# Side-chain changes in a minibinder against an Achromobacter type III secretion protein

## The starting design

The starting design is a 63-residue minibinder modelled against a type III secretion protein from Achromobacter. All structures and binding effects described here are computed, and none has been measured in the laboratory.

Target: MSISLPAKLTTVAQALGRDGTLFDEQGAGALLVDGTTLLLQYFVEGDTQVLVLAADLGAVAPEARARIYPMMLAGNTSWSSVAGGALALDDTRHHAMLMLRLDLAELGSEALEGRIHAFGDAAVNWRARLELPRDDGAAPPAAQPEQAAFTPANFA

Starting design: MRVFLDGRRGRVRFEDDEGRWYEVEAETPEEVYEKVREIRPESAEKVLSIVQFMMRFRELMSR

Folding the sequences together gives this model.
Amino acid sequence: MSISLPAKLTTVAQALGRDGTLFDEQGAGALLVDGTTLLLQYFVEGDTQVLVLAADLGAVAPEARARIYPMMLAGNTSWSSVAGGALALDDTRHHAMLMLRLDLAELGSEALEGRIHAFGDAAVNWRARLELPRDDGAAPPAAQPEQAAFTPANFA
Amino acid sequence: MRVFLDGRRGRVRFEDDEGRWYEVEAETPEEVYEKVREIRPESAEKVLSIVQFMMRFRELMSR
């Protein structure tokens, strides 16, 4: 019935969620971040504790597909622009998506929180770059090339 | 805004822009829209969009 969340997900949920609630009893949750819908889904696959992140970047109109789909393919060559994930297509609804699979054994809580923030930023930036409408109705922000910055002190 | 689905009881819980929580009984996206519109009309389109994506994502993950 209910999924038992690993402690690092509980810690991250407390850091990211108002009231500390980010996952339901099925290990899932959705939130609207800066006009973009983000999904989180925890599950166990064999021995691996997995967190999947997904972002709905919006519907791609038929007349825009010849412009947008090559941009998405090219974007997948830049690992930082997709936060280590992949730009993808919901081929039934023709929505652009960003997806990322994380192996929780490889990440501490602080690193996991950082990956989730970077994923959210990447999704918002890609929605803007592809010129797709926001989920909250606000005007799209201008595209922001290279928003993520490395802090030199973090690379010693 | 956060949204949770509880498929066992056909329950959708959502948070409005002020952090208040609401709950509706609905099993389809169309029911979600109608029920949310009755109690919090300014949230209805956002909740519908999120629920459609959540349900589509579940289909993709089950293949």
């Amino acid at each position: 019935m209910s999924i038992s969340l690993p402690a690092k997900l509980t810690t991250v949920a407390q850091a990211l969620g108002r009231d500390g609630t980010l996952f339901d009893e099925q290990g899932a949750g959705a939130l609207l971040v800066d006009g973009t819908t983000l999904l989180l889904q925890y599950f166990v696959e064999g021995d691996t504790q997995v967190l999947v992140l997904a972002a709905d970047l919006g519907a791609v109109a038929p007349e825009a597909r010849a412009r947008i789909y090559p941009m998405m393919l090219a974007g997948n060559t830049s690992w930082s622009s997709v936060a280590g994930g992949a730009l993808a297509l919901d081929d039934t609804r023709h929505h652009a998506m960003l997806m990322l699979r994380l192996d929780l054994a490889e990440l501490g809580s602080e690193a996991l929180e950082g990956r989730i923030h970077a994923f959210g930023d990447a999704a918002v930036n890609w929605r803007a770059r592809l010129e797709l409408p926001r989920d909250d109705g606000a005007a799209p922000p201008a595209a922001q090339p290279e928003q993520a910055a490395f802090t030199p002190a973090n690379f010693a | 805004m956060r949204v949770f689905l509880d498929g066992r009881r056909g329950r959708v819980r959502f948070e409005d822009d002020e952090g208040r929580w609401y709950e509706v009984e609905a099993e389809t996206p169309e029911e979600v829209y109608e029920k949310v519109r009755e109690i919090r009309p300014e949230s209805a389109e956002k909740v519908l969009s999120i629920v459609q994506f959540m349900m589509r994502f579940r289909e993709l993950m089950s293949r």

The binder's first strand pairs with a target strand, with backbone hydrogen bonds joining binder Met1 and Val3 to target Leu32 and Ala30, respectively. Binder Arg2 forms a salt bridge with target Asp19 and hydrogen-bonds to Thr21, while binder Phe4 rests on the target loop from Thr21 to Asp24.

The binder's second helix lays Ile50, Phe53, Met54, Phe57, Leu60 and Met61 across a largely nonpolar target sheet that includes Thr37, Leu39, Val52 and Met97. Binder Arg56 pairs with target Asp90 and Asp91. Each variant is compared with the parent sequence, the best design up to that point. Mutations always refer to the binder.

## Gln52Glu

The predicted effect of Gln52Glu is positive. Both side chains only graze target Arg93 from the second helix, though a negative charge may suit that basic neighbour. Binder Arg63 also gains a salt bridge to target Asp91. The mutation enters the parent sequence.

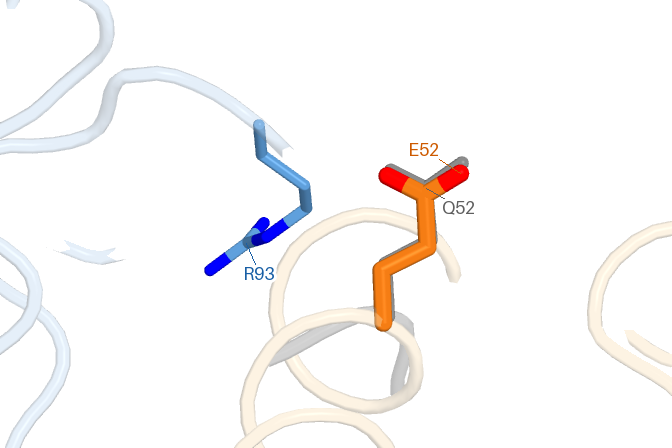
Gln52Glu beside target Arg93, with the old side chain in gray, the new one in orange and target residues in blue. Here and below, any dashes link polar atoms that lie close in one sampled model; the text goes by what most predictions agree on, which may be fewer bonds.

## Met55Leu

Met55Leu is predicted to diminish binding. Neither residue at this helical position keeps contact with the target. Binder Lys46 loses its packing against target Asp136, but the link to the mutation is unclear. Met55 stays.

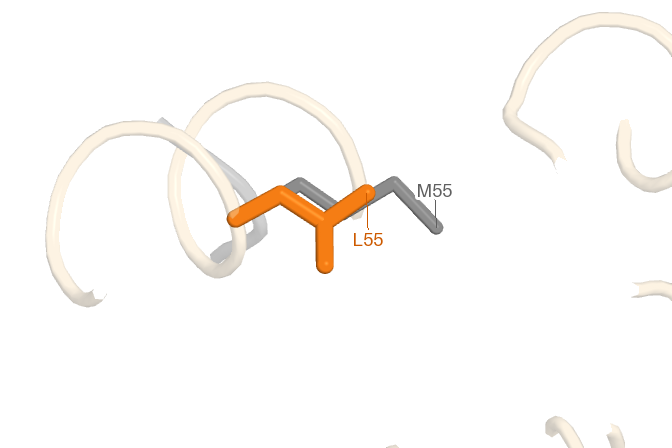
Met55Leu, with no target residue near enough to draw.

## Arg2Lys and Phe53Ile

With Arg2Lys and Phe53Ile together, predicted affinity is much lower, and the binder has no reliable placement. Lysine keeps the charge of Arg2 but may not reach both target Asp19 and the Thr21 backbone. Isoleucine is smaller than phenylalanine and less suited to a helix, so it may cover target Leu39 and Met97 poorly. Either change could be responsible, and both are dropped.

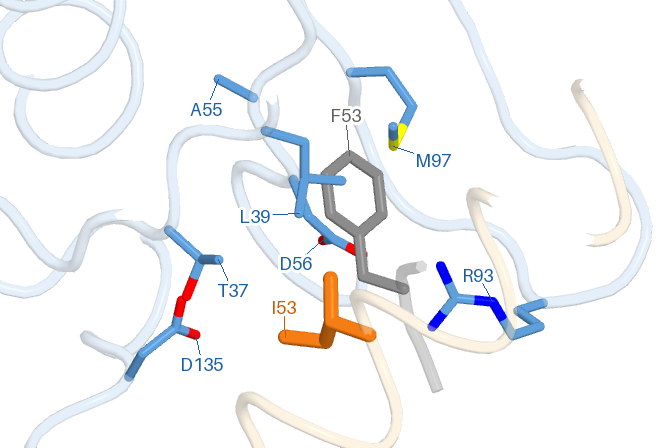
Phe53Ile among target Thr37, Leu39, Asp56 and Met97.

## Ser43Asp

Ser43Asp is predicted to boost binding. Neither serine nor aspartate holds onto the target, so contacts do not explain the gain. Aspartate can stabilize the beginning of a helix, which is one possible reason at this point in the second helix. Asp43 is carried forward.

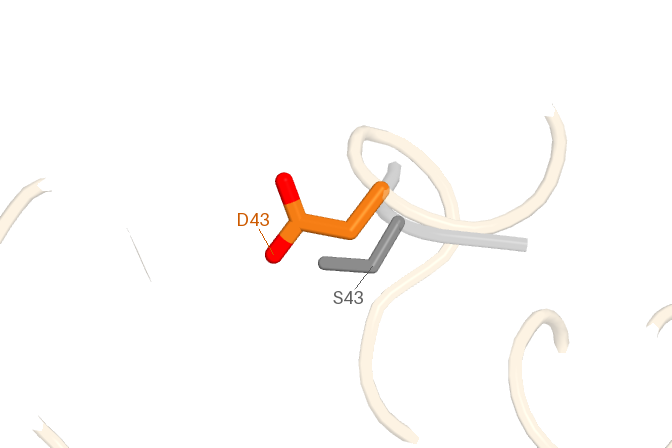
Ser43Asp, with no target residue within drawing range.

## Leu5Phe and Leu60Met

Predicted affinity is higher with Leu5Phe and Leu60Met. Position 5, on the first strand, only brushes target Asp24 with either side chain, and position 60, on the second helix, lies against target Met97 before and after. Flexible methionine may fit that surface more easily, but the contacts single out neither mutation. Both join the parent sequence.

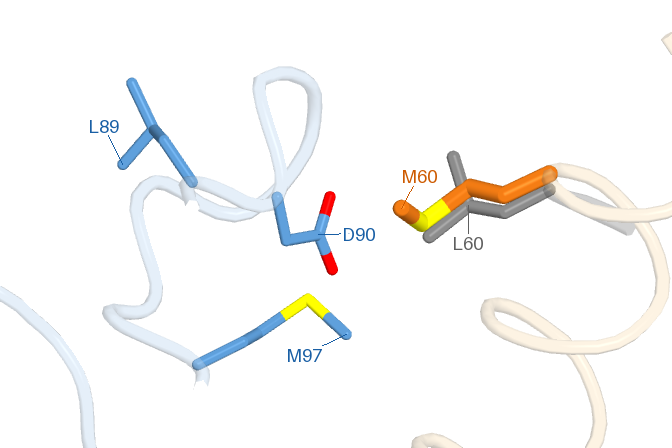
Leu60Met near target Leu89, Asp90 and Met97.

## Arg2Glu

For Arg2Glu, the predicted effect is strongly negative, and the complex is no longer modelled with confidence. The arginine pairs with target Asp19 and donates a hydrogen bond to the Thr21 backbone. Glutamate has no side-chain donor and would bring a negative charge toward Asp19, which plausibly unsettles the first strand. Arg2 remains.

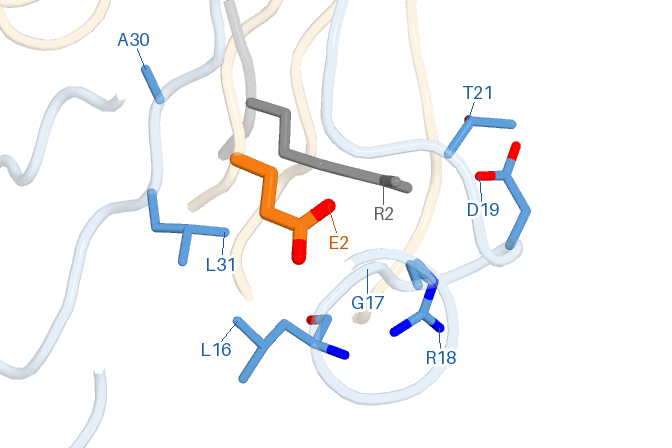
Arg2Glu beside target Arg18, Asp19 and Thr21.

## Arg13Lys

Arg13Lys leaves predicted affinity about the same. The arginine, on the second strand, forms a salt bridge with target Glu25, whereas lysine makes no lasting contact. That pairing appears to add little, as is common for exposed salt bridges. The parent sequence keeps Arg13.

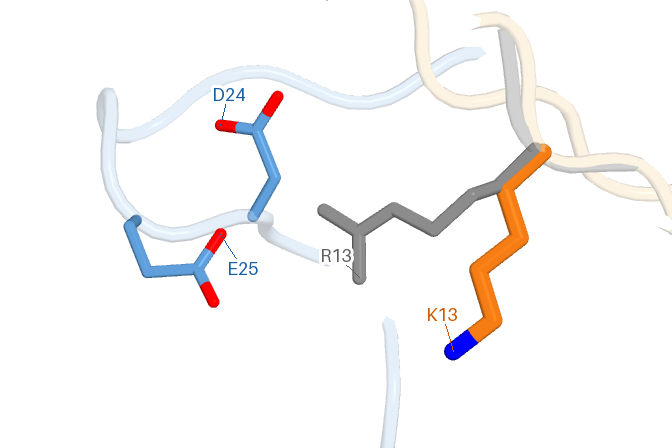
Arg13Lys near target Asp24 and Glu25.

## Ile50Glu and Glu52Asn

Combining Ile50Glu and Glu52Asn is predicted to diminish binding sharply, leaving the binder's position uncertain. Ile50 sits against target Thr37, where a carboxylate would probably lose water without finding a charged partner. Asparagine at 52 removes the negative charge near target Arg93 and is less favorable in a helix. Their separate costs are unknown, and neither is retained.

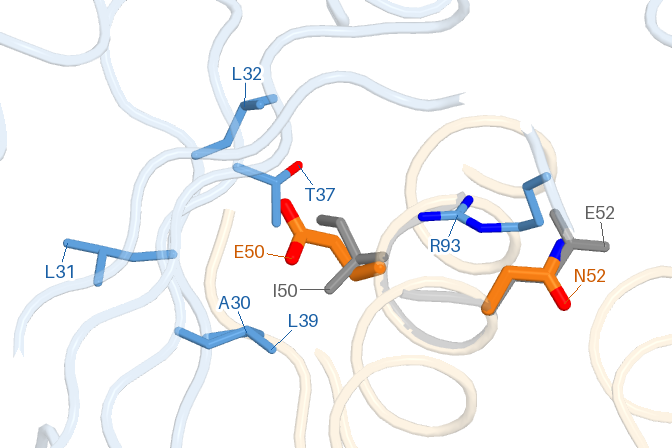
Ile50Glu and Glu52Asn, laid onto the earlier design's pose, near target Leu32, Thr37, Leu39 and Arg93.

## Arg8Tyr and Phe53Trp

Predicted affinity is far lower for the variant carrying Arg8Tyr and Phe53Trp. In a binder loop, position 8 loses a faint contact with target Met1. Tryptophan at 53 keeps most of the phenylalanine's neighbours but exchanges target Ala54 for Arg93, and binder Lys46 leaves target Asp136. The larger ring may shift the helix, although a cost from tyrosine cannot be excluded. The pair is discarded.

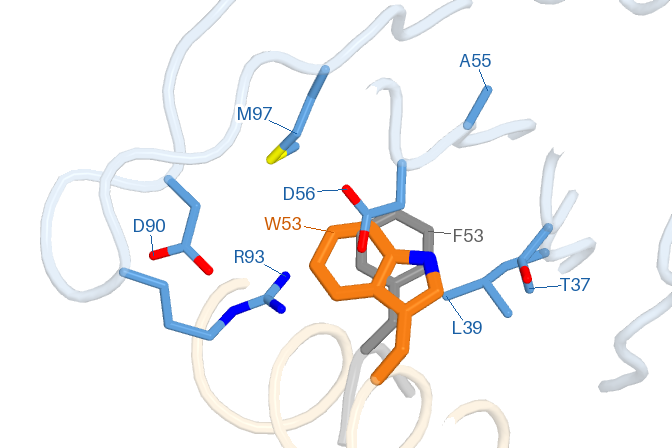
Phe53Trp among target Thr37, Leu39, Asp56, Arg93 and Met97.

## Phe5Leu and Glu45Asp

Phe5Leu with Glu45Asp has a negative predicted effect. Position 5 still just skims target Asp24, and position 45 has no regular target partner, while binder Arg56 stops packing against target Thr92. The cause may lie within the binder, since aspartate favors the body of a helix less than glutamate does and leucine fills less space than phenylalanine. The parent sequence is unchanged.

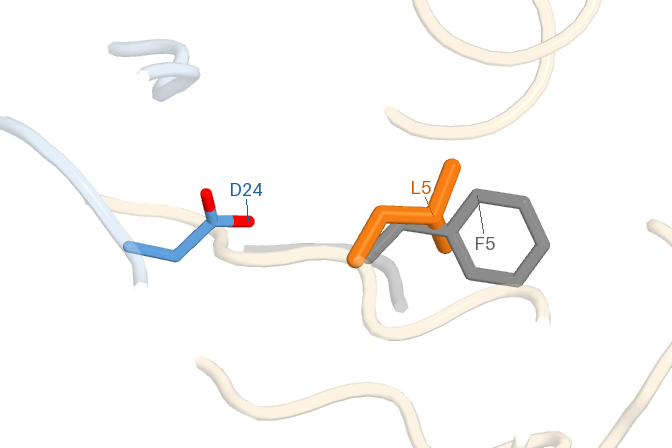
Phe5Leu next to target Asp24.

## Phe53Lys and Arg63Thr

Together, Phe53Lys and Arg63Thr are predicted to boost binding. Lysine gives up the ring's contacts with target Leu39, Ala54, Ala55 and Met97. It still lies along target Thr37 and Asp56, and adds a hydrogen bond to the Asp56 backbone and a salt bridge to Asp135. This suggests that the site borders an acidic rim, suited to a long side chain with a positive tip. Threonine at the binder's end loses only a slight contact with target Asp91.

Elsewhere, binder Ile50 gains target Leu32 and binder Met61 gains target Val52. Binder Arg56, Phe57 and Met60 part from target Asp91, Met99 and Met97, respectively. The gain belongs to the pair, and both mutations are carried forward.

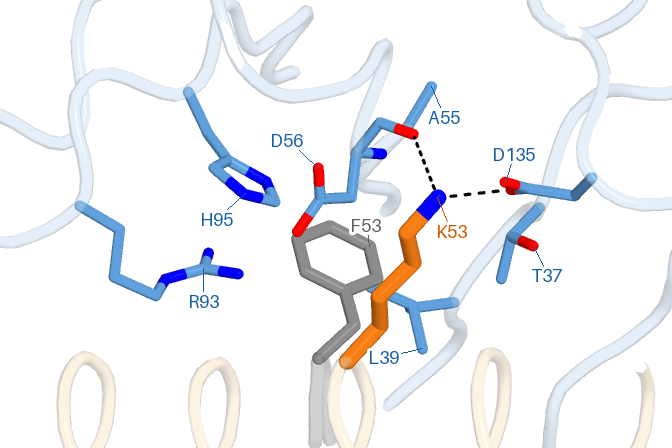
Phe53Lys among target Thr37, Leu39, Asp56 and Asp135.

## Ile50Phe and Arg56Ala

The predicted effect of Ile50Phe with Arg56Ala is markedly negative. Phenylalanine extends the contacts at 50 from target Leu32 and Thr37 to Ala30 and Leu31. Alanine still touches target Arg93 but forfeits the salt bridge to Asp90 and the hydrogen bond to Thr92. Binder Lys46 leaves target Asp136 and binder Lys53 loses its hydrogen bond, although binder Arg2 gains one to target Thr21. Lost polar anchoring, crowding by the ring or both could explain the result. Neither mutation is kept.

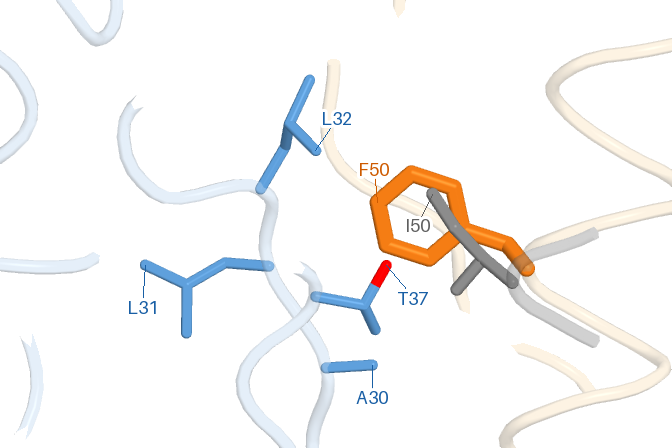
Ile50Phe against target Ala30, Leu31, Leu32 and Thr37.

## Lys46Arg

The predicted effect of Lys46Arg is neutral. Both helical side chains rest on target Asp136, but arginine misses target Leu32. Binder Ile50 also leaves that leucine, and binder Lys53 loses its hydrogen bond to target Asp56. Either basic residue seems acceptable here, and these neighbouring contacts appear dispensable. Lys46 stays.

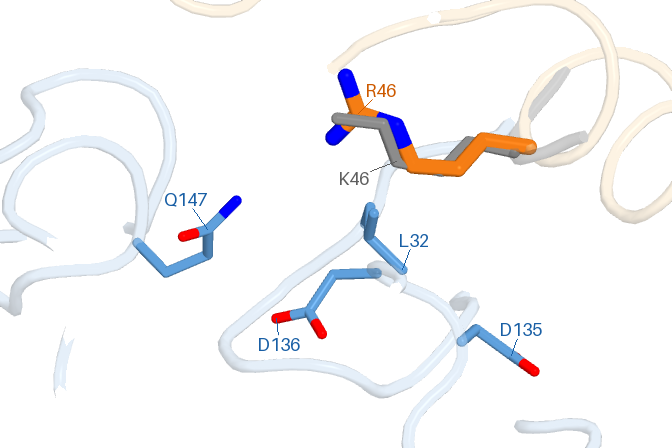
Lys46Arg near target Leu32, Asp135 and Asp136.

## Arg2Gln

With Arg2Gln, predicted affinity is essentially unchanged. Glutamine loses the salt bridge to target Asp19 but preserves the hydrogen bond to the Thr21 backbone, and binder Glu15 now touches target Arg18. Set beside the glutamate variant, this suggests that a well-placed donor matters more than positive charge. The parent sequence retains Arg2.

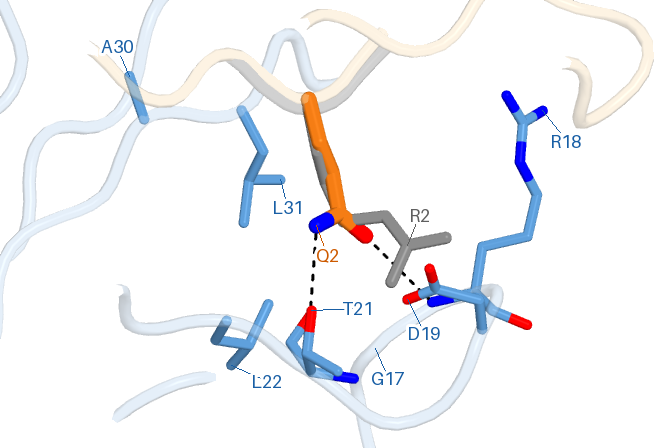
Arg2Gln beside target Arg18, Asp19 and Thr21.

## Arg2Ile and Phe5Leu

Arg2Ile paired with Phe5Leu is predicted to diminish binding greatly. Isoleucine leans on target Leu31 and loses the polar links to Asp19 and Thr21, while position 5 stays at the fringe of target Asp24. New contacts of binder Glu15 with target Arg18 and binder Arg58 with target Asp24 do not compensate. The result fits a need for a donor at position 2, though Phe5Leu may share the cost. Both are set aside.

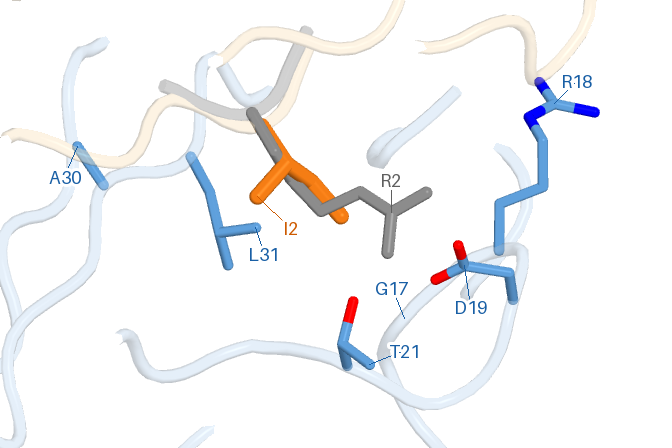
Arg2Ile near target Asp19, Thr21 and Leu31.

## Met1Val and Phe57Val

Predicted affinity is much lower with Met1Val and Phe57Val, and no dependable binding arrangement emerges. Met1 bonds to target Leu32 through its backbone, which valine could in principle also do. Phe57 covers target Leu39, Gln41, Val52 and Ala54, so shrinking it probably leaves a gap under the helix. That is the likelier cause, though it is not tested alone. The parent sequence stands.

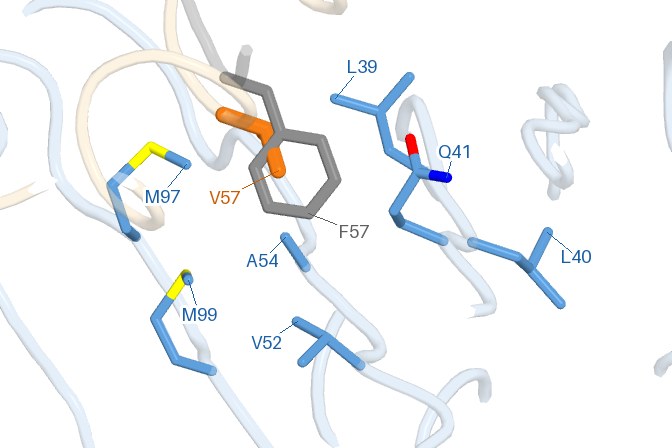
Phe57Val over target Leu39, Gln41, Val52 and Ala54.

## The resulting design

The best design carries Leu5Phe, Ser43Asp, Gln52Glu, Phe53Lys, Leu60Met and Arg63Thr. Its predicted affinity is far higher than that of the starting design, and its interface is modelled with confidence.

Final design: MRVFFDGRRGRVRFEDDEGRWYEVEAETPEEVYEKVREIRPEDAEKVLSIVEKMMRFREMMST

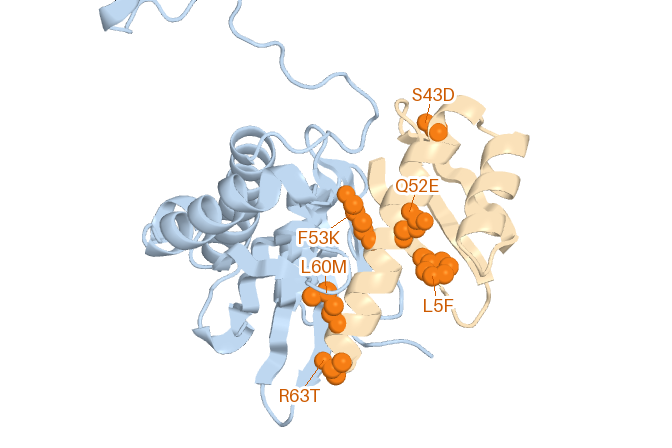
The whole final complex, with the target in pale blue, the binder in pale orange and side chains that differ from the start as orange spheres.

## What the predictions favor

The predictions favor a binder strand paired through positions 1 and 3 with target Leu32 and Ala30, with binder Phe4 resting on the adjacent loop. Position 2 appears to need a donor for the target's Thr21 backbone, supplied by arginine or glutamine. Glutamate is disfavored there, as are the tested combinations containing lysine or isoleucine.

On the helix, the favored design places nonpolar Ile50, Met54, Phe57 and Met61 over the target sheet. Around them, binder Lys53 reaches target Asp56 and Asp135, binder Arg56 holds target Asp90 and Thr92, and either lysine or arginine at 46 meets target Asp136. Glu52 and Asp43 help in the models despite little or no direct contact.

The changes to avoid, judging from paired mutations only, are an acidic or aromatic residue at 50, isoleucine or tryptophan at 53, and small side chains at 56 or 57. Overall, the predictions favor a well-filled nonpolar centre bordered by long basic side chains that reach the target's aspartates.